# A nanobody against a bacterial DUF433 protein

The target is a DUF433 domain-containing protein from bacteria.

Target sequence: MTNPLLARITSDPAIFGGKPIIRGQRFAVEHLLGYLSAGMSEAELLEQFPFLEPDDVKAALLYAGKLSGMTRMSGAAVGAASEEAEAPAR

Starting nanobody, numbered sequentially along its chain: QLQLVESGGGLVQAGGSMRLSCAASGSISVLLMGWHRQAPGKQRELVAAIASDITIYDDSVKGRFTISRDNTKNTVYLQMNSLKVEDTAVYYCARIRLSGGTLTSYWGQGTQVTVSS

A model of the two together, with the target as the first chain:
């Protein structure tokens, strides 16, 4: 079922090669998640990026969460690729 | 690598409550963590996720389930209230990462929740 929040996640081949972005802005879902992973609170994130709205943050989390449920690690390369990219040797 | 172990599942009567726990082998304070579930013959679906001070829920569980975490215990919880037979599934704890346009998920082994009518 399509949650209306997910409409906030768009893609444009000309922006970051088609990575998921926020409402057509030059700001990717992974950038938003990266700031959260670095310890930024929602309040700090919204202050730092005035174009962001609270529902954009929820949409990004929902997108990542739903996508992960559709992708399994057993036999799939998705999990292995990210784990390998994090390894210091690469 | 982060190890995730789910616990707390079991048999519960419809309308009942249950709390699931996900013990992590390392810090989870800055990670995107989620609970997913998979019923027999169904695709795995997101139940809830938490990152920083933000939580989100699937519409089917909103108002009934609460995701939380205790960073001092490296544990994520899922409080499930007003359980329905349709909530019967294996529940998985996950660490979720999106990098370079690639989604990775690290899963626990899952814990069975069975809701009887």
């Amino acid at each position: 079922m399509t949650n209306p929040l997910l409409a906030r996640i768009t893609s444009d081949p000309a922006i970051f090669g088609g990575k998921p972005i926020i409402r057509g802005q030059r700001f990717a879902v992974e950038h938003l998640l990266g700031y959260l992973s670095a310890g930024m609170s929602e309040a700090e994130l919204l202050e730092q990026f005035p174009f962001l709205e609270p529902d954009d943050v929820k949409a990004a989390l929902l997108y990542a969460g739903k996508l992960s449920g559709m992708t399994r690690m057993s036999g799939a390369a998705v999990g292995a690729a990210s784990e390998e990219a994090e390894a210091p040797a690469r | 690598q982060l190890q995730l172990v789910e616990s707390g599942g079991g048999l519960v009567q419809a309308g009942g409550s249950m709390r699931l726990s996900c013990a992590a082998s390392g810090s989870i304070s800055v990670l995107l963590m989620g609970w997913h579930r998979q019923a027999p013959g169904k695709q795995r679906e997101l139940v809830a996720a938490i990152a920083s001070d933000i939580t989100i829920y699937d519409d089917s569980v909103k108002g009934r389930f609460t995701i939380s975490r205790d960073n001092t215990k490296n544990t994520v919880y899922l409080q499930m209230n007003s359980l329905k037979v349709e909530d019967t599934a294996v529940y998985y704890c996950a660490r979720i990462r999106l990098s370079g346009g690639t989604l990775t998920s690290y899963w626990g082994q899952g814990t069975q929740v069975t809701v009887s009518s």

All structures and binding effects here are computed, and none has been measured.

## The CDR3 and CDR2 contacts

The first round swaps the binder's Ser99 to Val in CDR3, where serine grazes the target's Glu30. Predicted affinity is essentially unchanged, and the starting design remains the baseline, the best so far. Valine finds no lasting partner and the pose shifts, suggesting that this side chain contributes little.

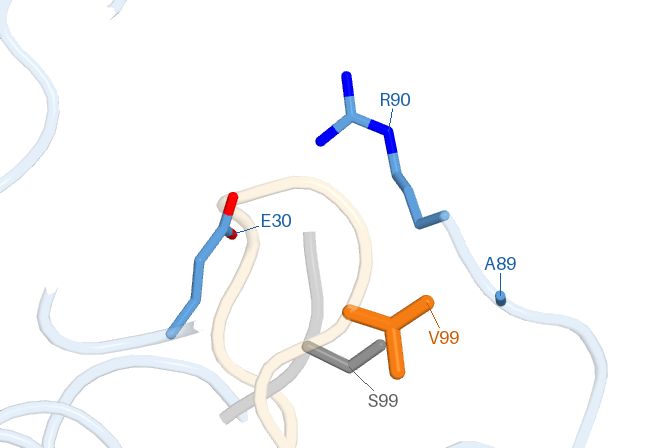
Ser99 to Val near target Glu30, Ala89 and Arg90, with the old side chain gray, the new one orange and target residues blue. Only one of the repeated predictions is pictured each time, with dashes for its possible hydrogen bonds; some don't hold up in repeat predictions, and the text doesn't count them.

Asp58 to Lys replaces a CDR2 residue that forms a salt bridge with the target's Lys66. The calculation strongly disfavors the swap. No reliable pose emerges, plausibly because an attractive pair becomes two repelling positive charges.

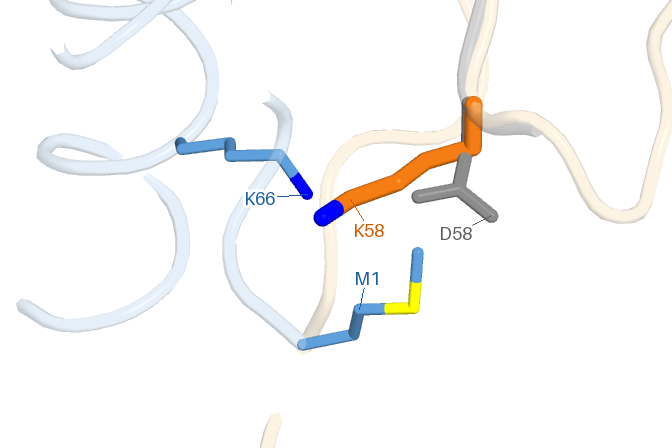
Asp58 to Lys, superimposed on the baseline pose, with target Met1 and Lys66.

## Against the target's helices

In CDR1, Val30 to Gly removes a side chain resting on the target's Ser37. Predicted affinity increases, and this variant becomes the baseline. Gly30 and target Ser37 share a hydrogen bond between their backbones, so losing the branched side chain may let the loop approach more closely.

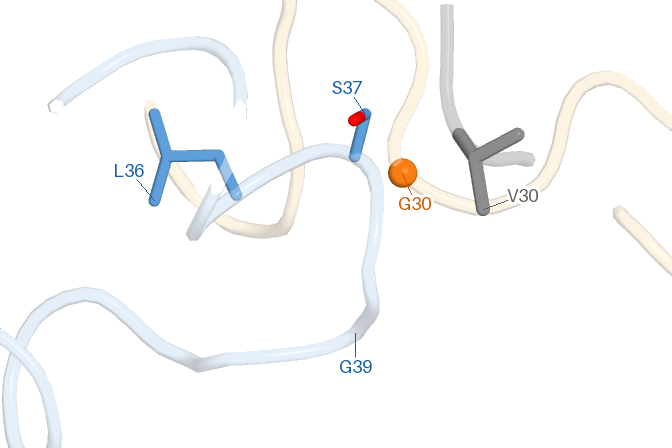
Val30 to Gly beside target Leu36, Ser37 and Gly39.

Leu103 to Tyr alters a CDR3 residue lying against the target's Ala64, Leu67 and Ser68. The variant is predicted to bind more weakly. Tyrosine keeps these partners and adds target Tyr63, but the pose shifts and binder Leu32 leaves target Leu61. The ring may fit only at the expense of packing elsewhere.

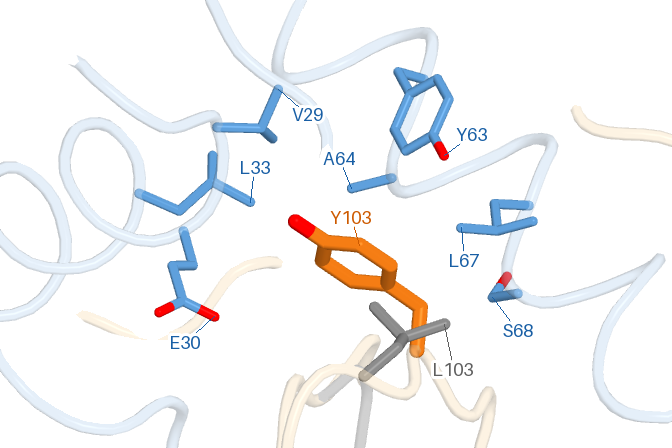
Leu103 to Tyr with target Tyr63, Ala64, Leu67 and Ser68.

The next round pairs Leu32 to Tyr in CDR1 with Thr102 to Arg in CDR3. The leucine contacts the target's Leu33 and Leu61, while the threonine brushes its Ala85. The result is a predicted gain, and both swaps enter the baseline. Tyr32 retains the leucine's partners, adds target Ala64 and Gly65, and hydrogen-bonds to the target backbone at Leu61 and Gly65. Arg102 remains peripheral. Tyrosine looks the likelier contributor, but this round cannot separate the two.

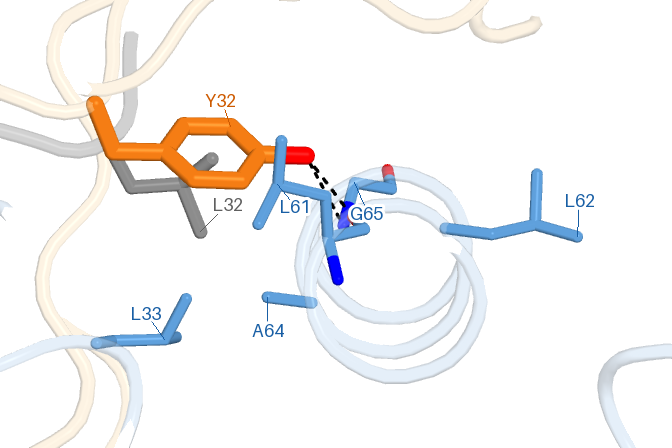
Leu32 to Tyr among target Leu33, Leu61, Ala64 and Gly65.

Tyr32 to Ile then comes with Ile54 to Val. The tyrosine makes the contacts just described, and Ile54 in CDR2 sits among the target's Leu36, Glu42, Val57 and Leu61. The pair performs about as well as the baseline in silico and is not kept. In a shifted pose, Val54 preserves its predecessor's partners, whereas Ile32 holds only target Leu33. The swaps could each be neutral, or their effects could cancel.

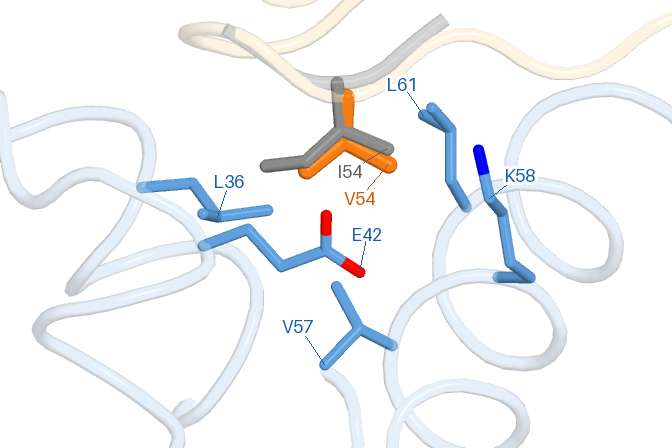
Ile54 to Val among target Leu36, Glu42, Val57 and Leu61.

Ala51 to Trp in CDR2 is combined with Ser99 to Arg. The alanine nestles against the target's Leu36 and Leu61, and the serine skims its Glu30. Predicted affinity decreases sharply. Trp51 also reaches target Ser37, but the binder moves and its Tyr32 loses the hydrogen bond to target Gly65. Arg99 has no stable partner. Crowding by the indole is a reasonable explanation, although neither swap is tested alone.

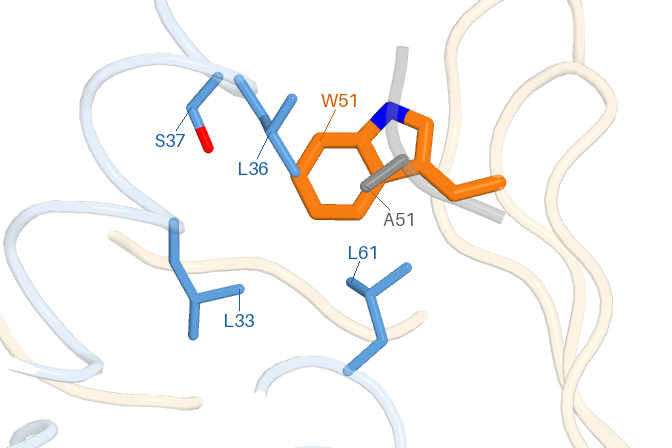
Ala51 to Trp with target Leu33, Leu36, Ser37 and Leu61.

## Along CDR3

Tyr106 to Leu changes a binder residue in only faint contact with Ala80 and Ala81 of a target loop. The swap is favored by the calculation and joins the baseline. Leucine lies just as loosely near target Ser82 and Glu83, so the contacts do not explain the gain.

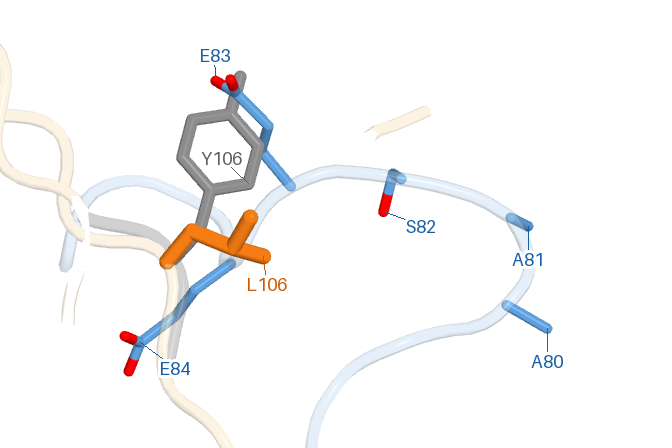
Tyr106 to Leu beside target Ala80 through Glu84.

Gly100 to Ser adds a side chain where the binder's backbone hydrogen-bonds to the target's Glu30. The calculation shows no clear preference, and glycine stays. Serine makes the same bond, which presumably depends little on the side chain.

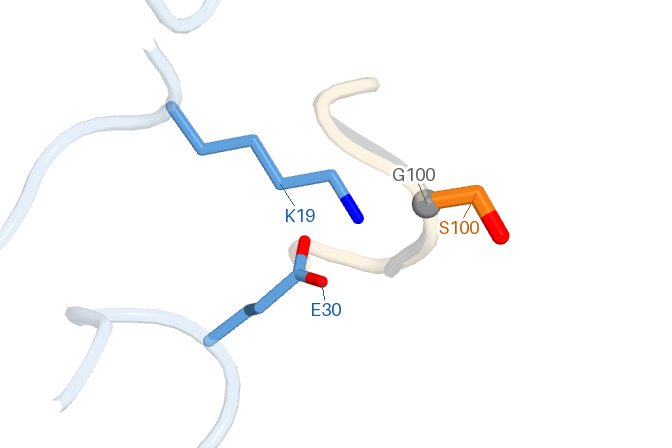
Gly100 to Ser near target Lys19 and Glu30.

## The CDR1 surface

Tyr32 to Ile now appears alone, replacing the ring that spans the target's Leu33, Leu61, Ala64 and Gly65. It underperforms in silico. The pose shifts, and isoleucine reaches only target Leu33. Tyrosine's length and its hydroxyl bonds to the target backbone probably both matter.

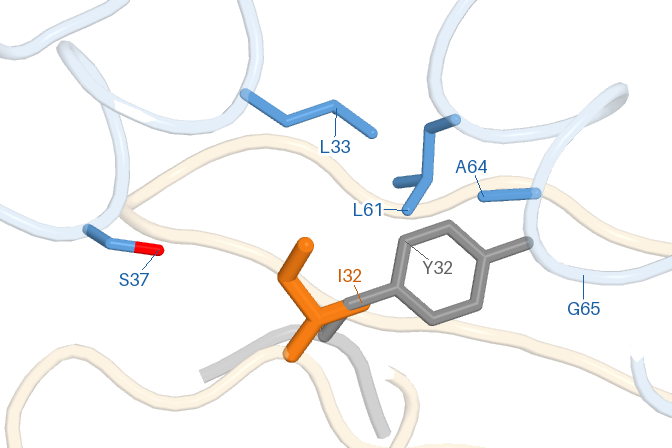
Tyr32 to Ile with target Leu33, Leu61, Ala64 and Gly65.

Another round combines Gly30 to Ile with Tyr32 to Leu. In this baseline, glycine only brushes the target's Leu36 and Ser37, while tyrosine bridges two target helices. A large predicted loss follows. Ile30 presses on target Ser37, and Leu32 makes only glancing contacts without hydrogen bonds. Added bulk at one site and lost anchoring at the other may compound each other.

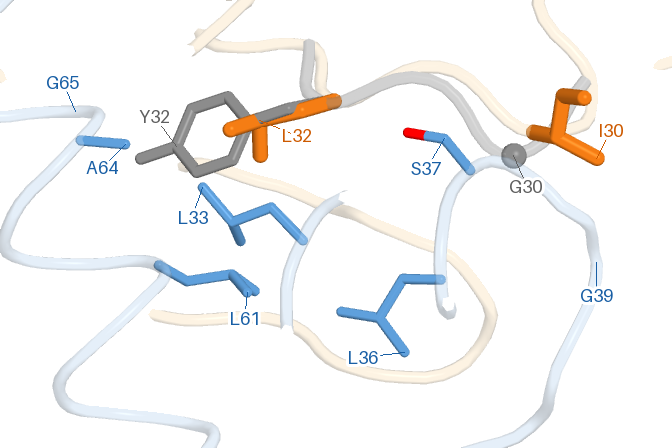
Gly30 to Ile and Tyr32 to Leu with target Leu33, Ser37, Leu61 and Gly65.

Gly30 to Glu changes only the binder position that grazes target Leu36 and Ser37. This variant is predicted to bind more weakly than the baseline. Glutamate meets target Ser37 and Gly39, but the pose moves and binder Ala51 parts from target Leu36. Together with the valine and isoleucine results, this suggests that a sizeable side chain here hinders close approach.

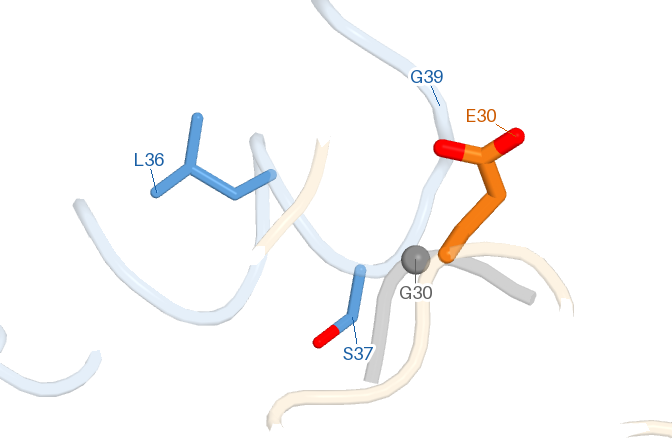
Gly30 to Glu beside target Leu36, Ser37 and Gly39.

## The hydrophobic patches and their borders

Ala51 to Pro alters the CDR2 residue seated on the target's Leu36 and Leu61. Predicted affinity falls steeply. The model yields no dependable pose, perhaps because proline restricts the backbone and removes an amide hydrogen, distorting the loop.

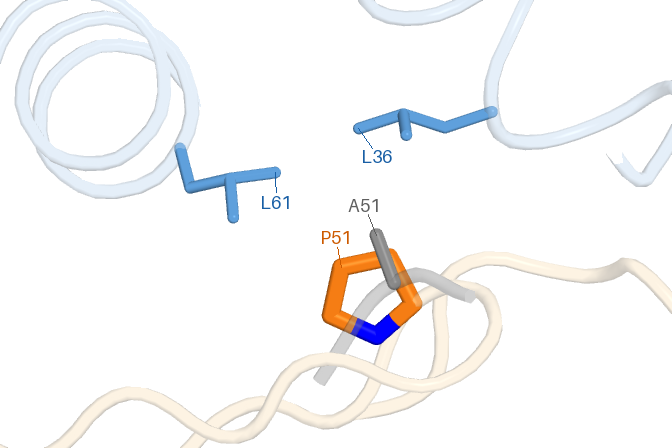
Ala51 to Pro, superimposed on the baseline pose, with target Leu36 and Leu61.

In CDR3, Leu98 to Met accompanies Ser105 to Arg. Leucine rests on the target's Val29 and Glu30, and serine hydrogen-bonds to its Ser68. The calculation disfavors the pair. Met98 adds target Tyr63, and Arg105 gains a salt bridge to target Glu83 along with hydrogen bonds to the target backbone. However, the pose shifts and the binder's Ile96, Leu103 and Trp107 all lose target Ser68. The new bonds apparently fail to repay that lost packing, though neither swap can be blamed individually.

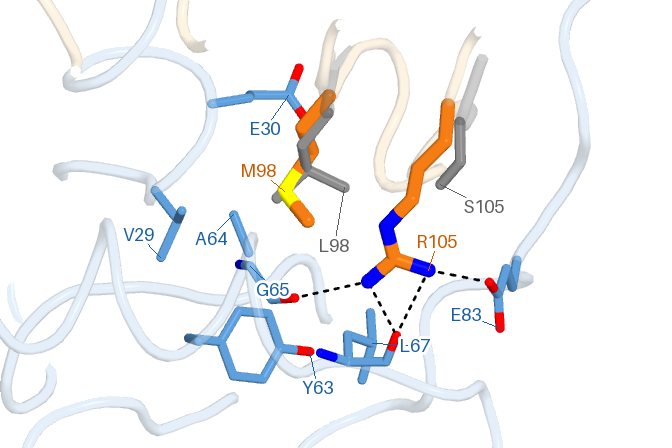
Leu98 to Met and Ser105 to Arg with target Val29, Glu30, Tyr63, Leu67 and Glu83.

Ile54 to Val, this time alone, trims the CDR2 side chain surrounded by the target's Leu36, Glu42, Val57 and Leu61. The variant is predicted to bind more tightly and becomes the baseline. Its partners are unchanged, so the contacts offer no explanation, though valine may fit with less strain. In the earlier pairing, this gain probably offsets the cost of Tyr32 to Ile.

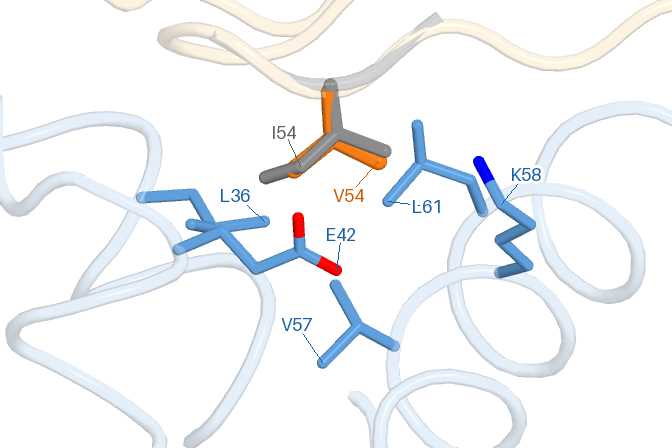
Ile54 to Val with target Leu36, Glu42, Val57, Lys58 and Leu61.

Leu103 to Gly removes the CDR3 side chain covering the target's Ala64, Leu67 and Ser68. The predicted loss is large, and the binder cannot be placed with confidence. Glycine likely sacrifices hydrophobic burial and loosens the loop. Since tyrosine also underperforms here, the site seems to suit a medium-sized aliphatic group.

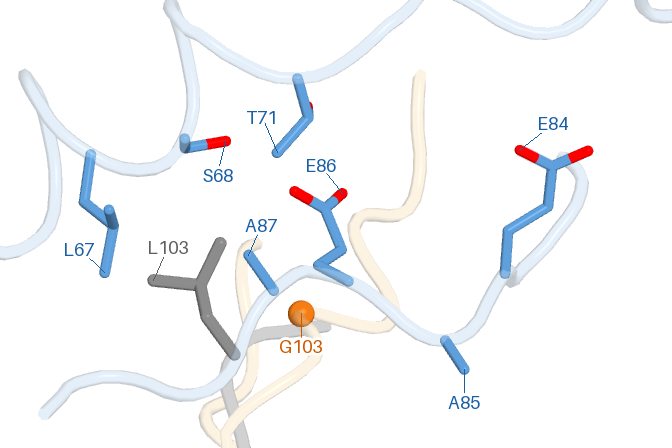
Leu103 to Gly, superimposed on the baseline pose, with target Leu67, Ser68 and Thr71.

Ser52 to Tyr replaces a CDR2 residue that touches the target's Leu36 and hydrogen-bonds to the backbone of its Met40. Predicted affinity decreases. In a shifted pose, tyrosine spreads over target Leu36, Gly39, Met40 and Ser41 but lacks that bond. A short, well-placed hydroxyl appears to be worth more than the added surface.

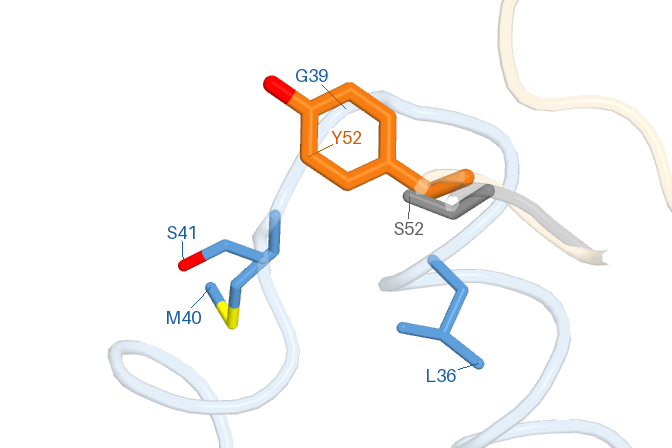
Ser52 to Tyr against target Leu36, Gly39, Met40 and Ser41.

Leu31 to Gln changes a CDR1 residue in marginal contact with the target's Ser37. Predicted binding stays about level, and the baseline stands. Glutamine is equally detached, suggesting a tolerant position, although binder Tyr32 loses contact with target Leu33.

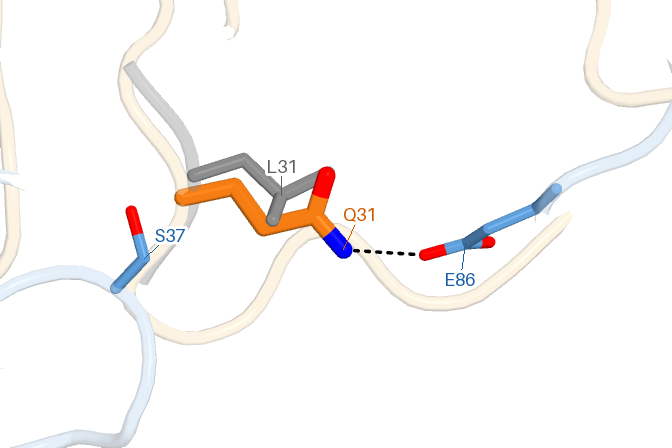
Leu31 to Gln near target Ser37 and Glu86.

## The interface as a whole

The best design of the series carries Val30 to Gly, Leu32 to Tyr, Ile54 to Val, Thr102 to Arg and Tyr106 to Leu. It is predicted to bind far more tightly than the start, with a confidently modelled interface.

Final sequence: QLQLVESGGGLVQAGGSMRLSCAASGSISGLYMGWHRQAPGKQRELVAAIASDVTIYDDSVKGRFTISRDNTKNTVYLQMNSLKVEDTAVYYCARIRLSGGRLTSLWGQGTQVTVSS

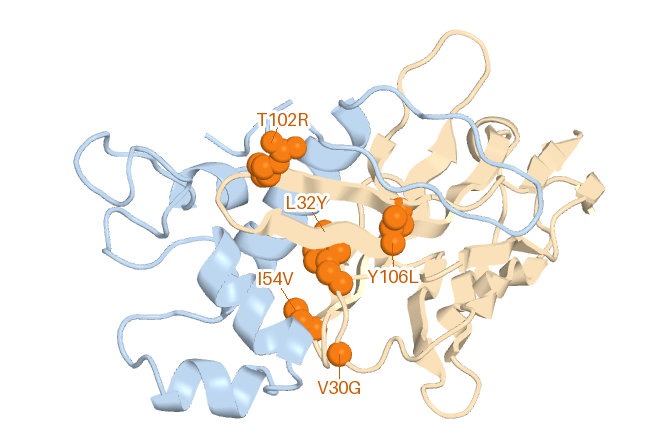
The final complex, with the target pale blue, the binder pale orange and side chains that differ from the start as orange spheres.

The predictions favor a binder that covers the target's helical surface around Leu33, Leu36, Leu61 and Ala64 while hydrogen-bonding to its backbone. In CDR1, that means tyrosine at 32, which does both, and glycine at 30. In CDR2, they favor a small alanine at 51, a short hydroxyl at 52 and a compact hydrophobic valine at 54. In CDR3, the preferred design has leucine at 103 and 106, backbone bonds from 100 and 101 to target Glu30, and close packing around target Ser68.

Binder positions 31, 99 and 100 tolerate the single swaps tried. The calculation disfavors bulk at 30 and 52, proline and probably large rings at 51, glycine or tyrosine at 103, and lysine at 58 opposite target Lys66. Larger side chains that add contacts but displace the rest of the binder repeatedly give a predicted loss.